The binder covered a surface of the long-chain acyl-CoA thioesterase FadM made up of β-strand, a stretch of helix and the loops around them. All structures were computed, and every statement about binding came from a prediction for the interface, not from a measurement.

Target sequence: MTEETALFEIRLKVRDYECDLQGIVNNANYQHYLEHARHEFLRSIGLSFADFHYRGIDFVVTRVEIDYKTPLTSGDSFTVSLNIKKEGVRWLFFQEIRNEKDGKLCVKGKVASVAVVNGRPKNCAEIDDVFNKILAERGSADSHS

Starting binder sequence: NPDNFRLKAILRSDDGEAIVWYDPDKGEVVIEYEGKTRRFPAKNLQEAHYVMNDFWVYFADQGKEYYRKLEEEN

Predicted structure:
Amino acid sequence: MTEETALFEIRLKVRDYECDLQGIVNNANYQHYLEHARHEFLRSIGLSFADFHYRGIDFVVTRVEIDYKTPLTSGDSFTVSLNIKKEGVRWLFFQEIRNEKDGKLCVKGKVASVAVVNGRPKNCAEIDDVFNKILAERGSADSHS
Amino acid sequence: NPDNFRLKAILRSDDGEAIVWYDPDKGEVVIEYEGKTRRFPAKNLQEAHYVMNDFWVYFADQGKEYYRKLEEEN
Repeated sequence: MTEETALFEIRLKVRDYECDLQGIVNNANYQHYLEHARHEFLRSIGLSFADFHYRGIDFVVTRVEIDYKTPLTSGDSFTVSLNIKKEGVRWLFFQEIRNEKDGKLCVKGKVASVAVVNGRPKNCAEIDDVFNKILAERGSADSHS
Repeated sequence: NPDNFRLKAILRSDDGEAIVWYDPDKGEVVIEYEGKTRRFPAKNLQEAHYVMNDFWVYFADQGKEYYRKLEEEN
């Protein structure tokens, strides 16, 4: 049952102010849902943007691709999932938004981020080691099923 | 300097595609949508985010008066 579960997932509910007059979520707010999920993921594994910033490390989004499939509407509950993959000096976040009532894919997102250490983009062991540990732990947990 | 990084967004739906990016060298956000290219000054990433967010509201709502009014002020 959980083999389709992403590395990380949160549950949110559409708020009225996120919708147009017809009750359909404004497409701009899907980006906020995706970003919120990424921030919650980092907190869940002990990483904090504020903490990194004070240490001279910024994790900067450089590219966002968003495919809008099926809209969310007022009152919908939905999940925002994510998986990650390293590509060169960048970490890619592959994210999906799904309506809980029917499981339909509403939004598919691909977000590329890079660590900037003291103003220079580079591989960052502090981030890479944590992300790779999480990926290895999921692989180990999956094999136990 | 994070303010010197480009940010590019590609937004796709059944209704169309928009490509939006920040050019830090020129201090501009460039928006390509419906065969038109629009350029807006943004001296840093914070200003670029404001401009991009305003467009994302417009893209989602298509036909919003906001960009028509902004054009009249320029």

The starting binder, which could not be placed confidently on the target, served as the first lead. Each mutant was made from the current lead and compared with it.

The combination of K8I, in the binder's first strand, and A60Y, in a loop, was predicted to impair binding. It replaced a positive charge with a branched hydrophobic group and a methyl group with an aromatic ring. Neither parent nor mutant had a reliable pose, so no contact could explain the decline.

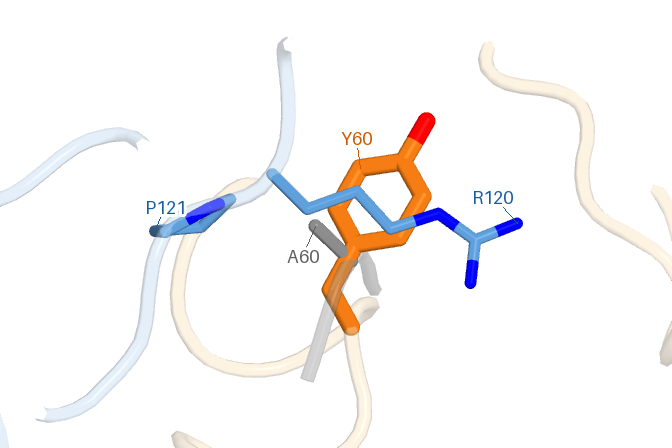
A60Y near target R120 and P121, with the old binder laid onto the new pose, the old side chain in gray, the new one in orange and target residues in blue. Each close-up shows one of several predicted models, with close polar atoms joined by dashes; the discussion ignores those that don't recur across predictions.

F5L together with K8E was predicted to improve binding, and this mutant became the current lead. A defined pose emerged, with binder L5 resting on target V60 from a loop. Binder E8 formed backbone hydrogen bonds with target T62 and V64, as paired β-strands do, and a salt bridge with target R63. Placing an acid instead of a lysine beside that arginine plausibly helped, although the two mutations were not separated.

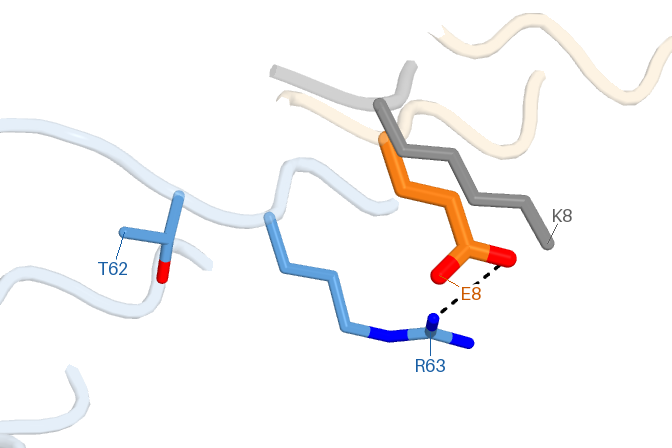
K8E with target T62 and R63.

L45I, in the binder's first helix, was predicted to be tolerated, with essentially no change in binding, and was not retained. The leucine had only grazed target V60, and the isoleucine made no stable contact. Binder L7 lost its packing on target V61, and binder Q62 its hydrogen bond to target D20, at no evident cost.

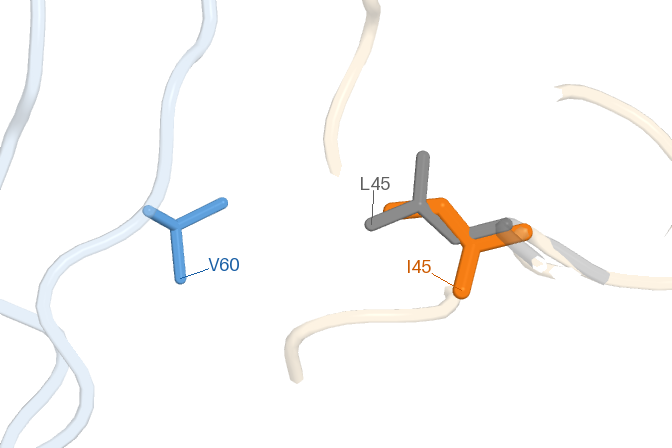
L45I with target V60.

Pairing L45I with the loop mutation D61N was predicted to be advantageous, and both were carried forward. This time binder I45 packed against target V60, while binder L5 gained target P121 and binder W56 gained target I66. The same L7 and Q62 contacts were lost, as was that of binder L11 with target Y68. Since L45I alone had been neutral, D61N made the difference in this background. Binder position 61 had no steady target contact before or after, so the effect of removing its charge was presumably indirect.

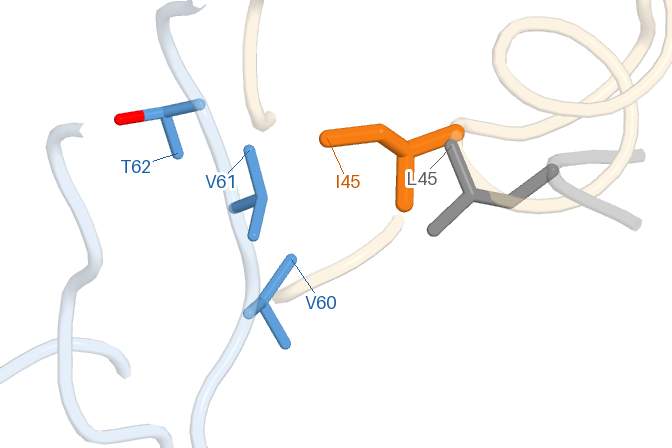
L45I with target V60, V61 and T62.

The first-strand mutations E8D and R12K were predicted to be severely damaging. In the current lead, binder E8 had formed its salt bridge with target R63, while binder R12 formed salt bridges with target E65 and D67 and backbone hydrogen bonds with target I66 and Y68. The mutant kept both charges but had no dependable pose. Aspartate's shorter reach or the loss of arginine's broad guanidinium group may have been responsible, suggesting that charge alone was insufficient.

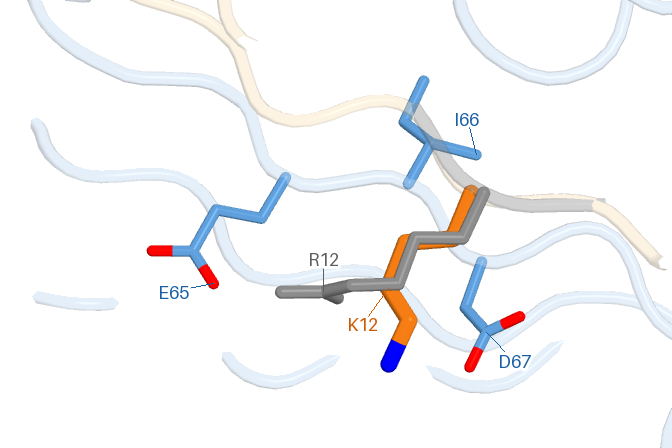
R12K with target E65, I66 and D67.

For L5F with N53T, the prediction was a large impairment of binding. Binder L5 had lain against target V60, V114 and P121, whereas N53, in the first helix, only brushed target Q31. The mutant could not be positioned with confidence. A rigid aromatic ring may fit that hydrophobic patch less well than leucine, but threonine, which is β-branched and poorly suited to helices, could also have contributed.

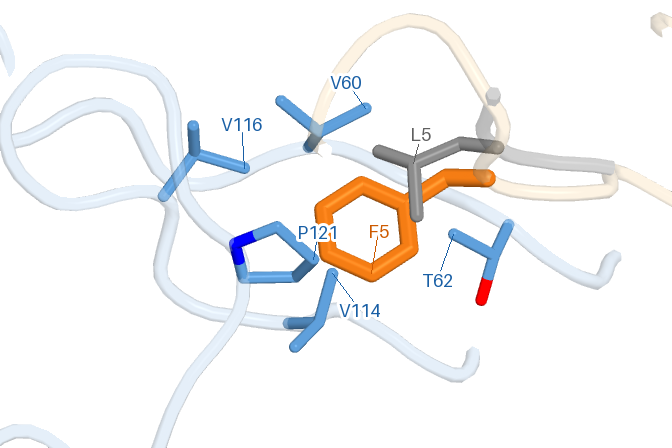
L5F laid onto the earlier design's pose, with target V60, T62, V114, V116 and P121.

The triple mutant N1S, S13V and A60T was predicted to impair binding greatly. Binder N1 had made a backbone hydrogen bond with target G119, S13 in the first strand had lightly touched target Y68, and A60 had packed against target N27. No credible pose remained. The larger, branched side chains at 13 and 60 may have crowded the interface, though no single mutation could be blamed.

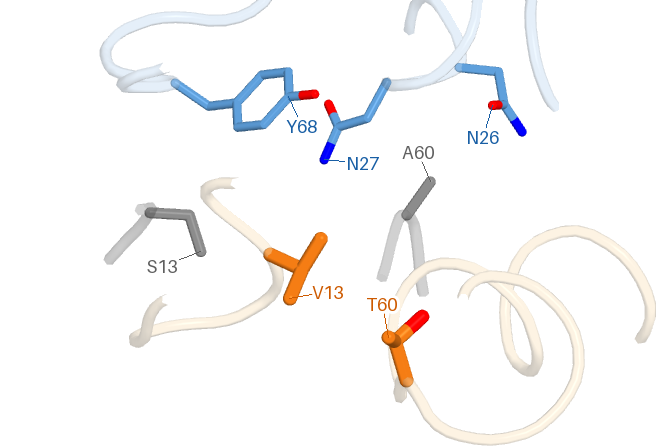
A60T and S13V laid onto the earlier design's pose, with target N26, N27 and Y68.

E8K combined with N53H was predicted to be highly damaging. The pose became uncertain, leaving no support for the strand pairing and salt bridge of binder E8 or the faint contact of binder N53 with target Q31. Repulsion between the restored lysine and target R63 was a likely cause, although the histidine was not tested alone.

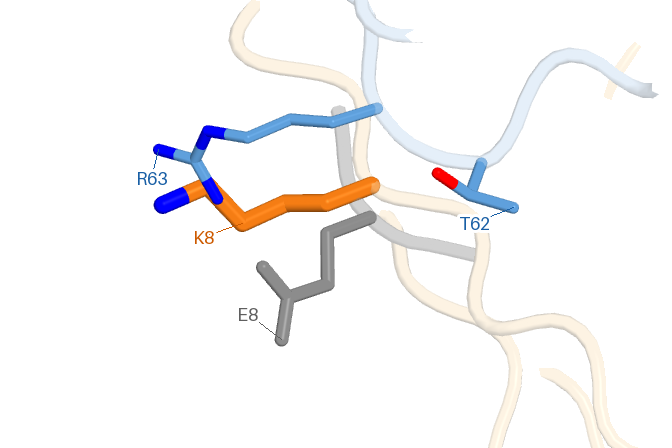
E8K laid onto the earlier design's pose, with target T62 and R63.

A9Q, in the first strand, was predicted to impair binding. The alanine had packed against target V64, but the glutamine only skimmed V64 and Q31, and the binder shifted. Binder E8 and I10 gained packing on target R63, while binder L5 left target P121 and binder L7 left target T62. A long polar side chain appeared ill suited to a spot where a methyl group had sat close against valine.

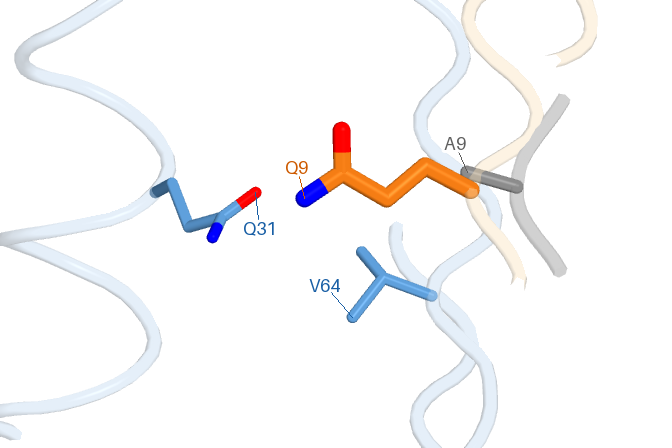
A9Q with target Q31 and V64.

Y58K, in the first helix, was predicted to be damaging. Neither tyrosine nor lysine held a contact with the target, yet the pose moved. Binder I10 and L11 picked up target R63 and Y68, respectively, while binder L5 lost target P121 and binder F59 lost target Y68. The contacts did not reveal why this substitution moved the binder.

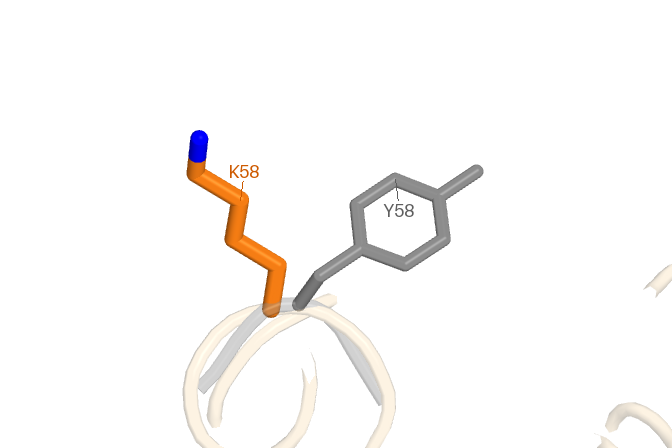
Y58K, with the old binder laid onto the new pose and no target residue close enough to be drawn.

Together, P2L, W21D and N53H were predicted to improve binding, and all three entered the current lead. In the N-terminal loop, binder L2 kept the proline's contact with target V116 but not that with G119. Position 21, in the binder's second strand, had no steady target contact in either form, and position 53 exchanged a marginal contact with target Q31 for one with H32. These small differences did not explain the gain. They did show that H53 could be accommodated, which pointed to E8K as the likelier cause of the earlier decline.

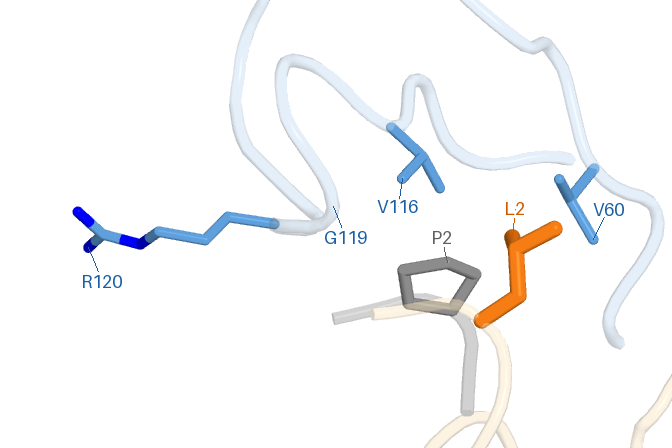
P2L with target V60, V116, G119 and R120.

Introducing L7S and I45Q was predicted to impair binding severely. Binder L7, in the first strand, had packed against target T62, which serine scarcely reached, and Q45 did not maintain the isoleucine's contact with target V60. Binder A9 also lost target V64, and binder H49 lost both its packing on target V61 and its hydrogen bond to that residue's backbone. Making both positions polar probably weakened a shared hydrophobic patch.

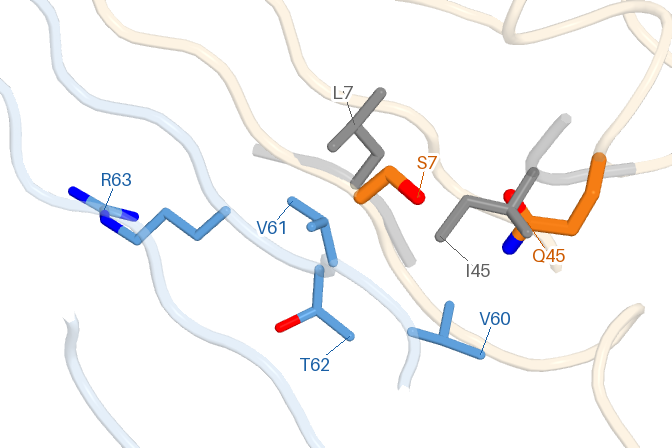
L7S and I45Q with target V60, V61, T62 and R63.

In the current lead's new background, A9Q was predicted to be damaging. Firm packing on target V64 again gave way to a glancing contact. Binder I10 gained target R63, but binder I45 lost target V60 and binder H49 lost its interactions with target V61. The repeated result suggested that glutamine here disturbed the fit between the binder's helix and the target strand.

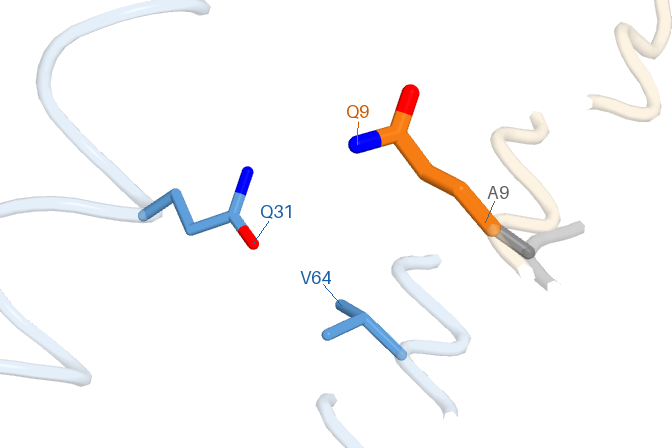
A9Q with target Q31 and V64.

Y58K, applied to this same background, was predicted to be advantageous and was carried forward. Position 58 still made no stable target contact. The adjacent binder residue V57 gained packing on target A28, while binder R12 lost its salt bridge with target E65 and binder W56 lost target Q31 and I66. The helix may have settled differently, but the contacts gave no clear explanation. The mutation's predicted effect had reversed once P2L, W21D and N53H were present.

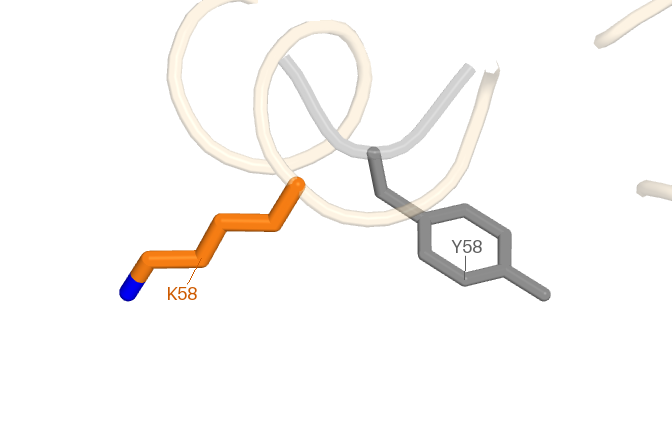
Y58K, with no target residue close enough to be drawn.

A large loss of binding was predicted for R6F with W56E. Binder position 6, in a loop, barely reached target T62 with either side chain. In the first helix, W56 had packed against target N27 and Y68 and hydrogen-bonded to Y68, whereas glutamate offered only a hydrogen bond to target Q31. The binder shifted, gaining strand contacts with target E65 and Y68 but losing packing on R63, T62 and A28. Removal of the broad indole ring was the more plausible cause.

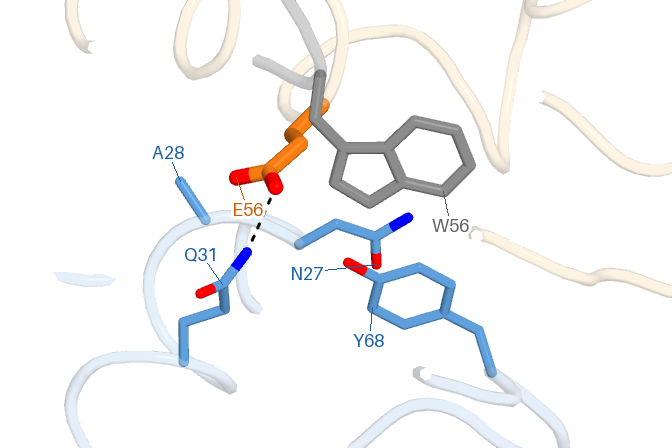
W56E with target N27, A28, Q31 and Y68.

A9V with I45K was predicted to impair binding. Binder V9 still packed against target V64, but K45 lost the isoleucine's contacts with target V60 and T62. Binder H49 disengaged from target V61 and binder E8 stopped packing on target R63, and new contacts with target D58, V61 and E65 did not compensate. A charged side chain seemed a poor match for the surface around V60, although the added bulk of V9 may also have mattered.

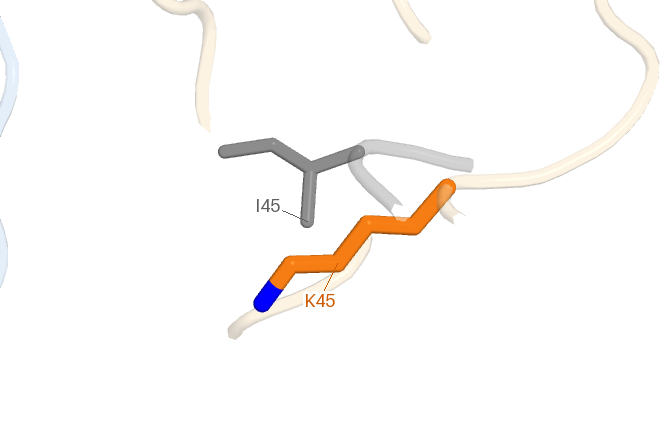
I45K, with the old binder laid onto the new pose and no target residue close enough to be drawn.

The pair A9P and W56M was predicted to be strongly damaging. No trustworthy pose remained in place of the one in which binder A9 met target V64 and binder W56 met target N27 and Y68. Proline lacks a backbone NH and tends to distort strands, while methionine has neither tryptophan's flat ring nor its hydrogen-bond donor. Either change could have accounted for the result.

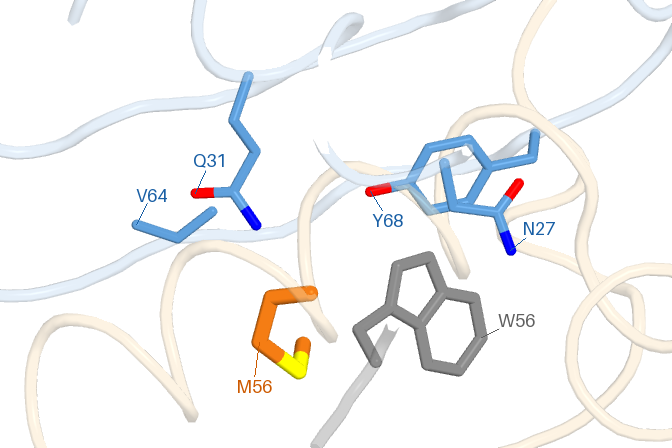
W56M laid onto the earlier design's pose, with target N27, Q31, V64 and Y68.

I45V, V57L and Q62L in combination were predicted to impair binding sharply. The smaller binder V45 lost target V60 and T62, the larger L57 only grazed target A28, and loop residue 62 gave up target Y68 for a slight touch on N27. The pose shifted, gaining contacts with target E65 and Q31 but losing those of binder L5, L7 and A9 with target P121, T62 and V64. All three new side chains were hydrophobic, so shape probably mattered as well as hydrophobicity.

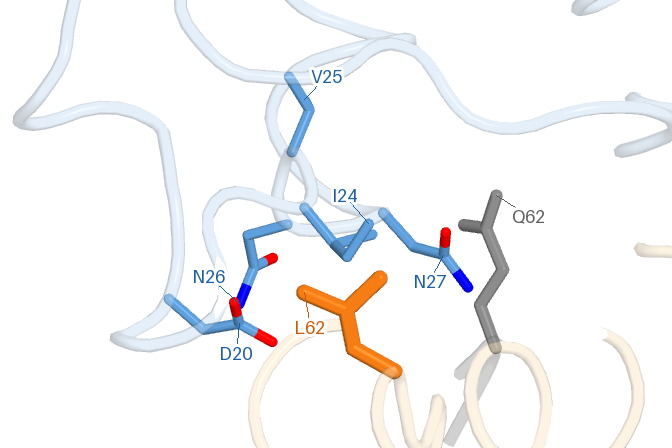
Q62L, with the old binder laid onto the new pose, and target D20, I24, V25, N26 and N27.

The best design carried P2L, F5L, K8E, W21D, L45I, N53H, Y58K and D61N. It had a confidently modelled interface and was predicted to bind far better than the starting binder.

Final binder sequence: NLDNLRLEAILRSDDGEAIVDYDPDKGEVVIEYEGKTRRFPAKNIQEAHYVMHDFWVKFANQGKEYYRKLEEEN

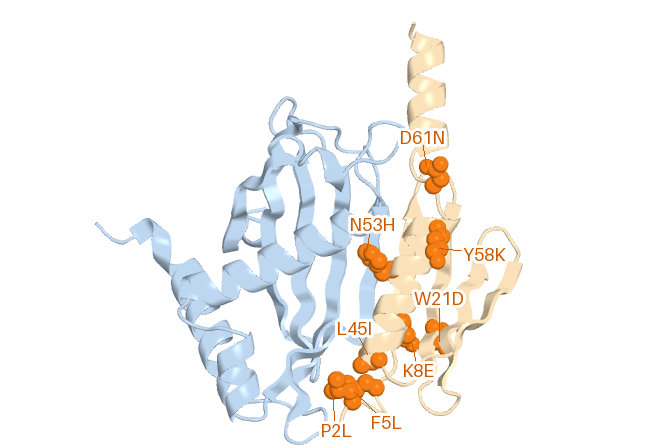
The whole final complex, with the target in pale blue, the binder in pale orange and the side chains that differ from the start as orange spheres.

The predictions favored a binder strand paired with the target backbone from T62 to Y68, with glutamate at binder position 8 facing target R63 and arginine at 12 facing target D67. They also favored aliphatic binder side chains along the target's nonpolar surface: L2 on V116, L5 on V60 and P121, L7 on T62, a small A9 on V64, L11 on I66, and I45 on V60 and T62. From the binder's first helix, H49 hydrogen-bonded to the backbone of target V61, H53 and V57 met target A28, and the large aromatic W56 engaged target N27 and Y68. Binder Q62 also packed on target Y68, while binder Y66 and Y67, never mutated, covered target Q22, I24 and P71.

The predictions disfavored glutamine at binder position 9. With less certainty, because the mutations came in groups, they disfavored lysine or aspartate at 8, lysine at 12, phenylalanine at 5, proline at 9, polar or smaller residues at 7 and 45, and replacement of W56. Binder positions without steady target contacts, such as 58 and 61, also affected predicted binding, and substitutions there were best judged in the sequence that would carry them.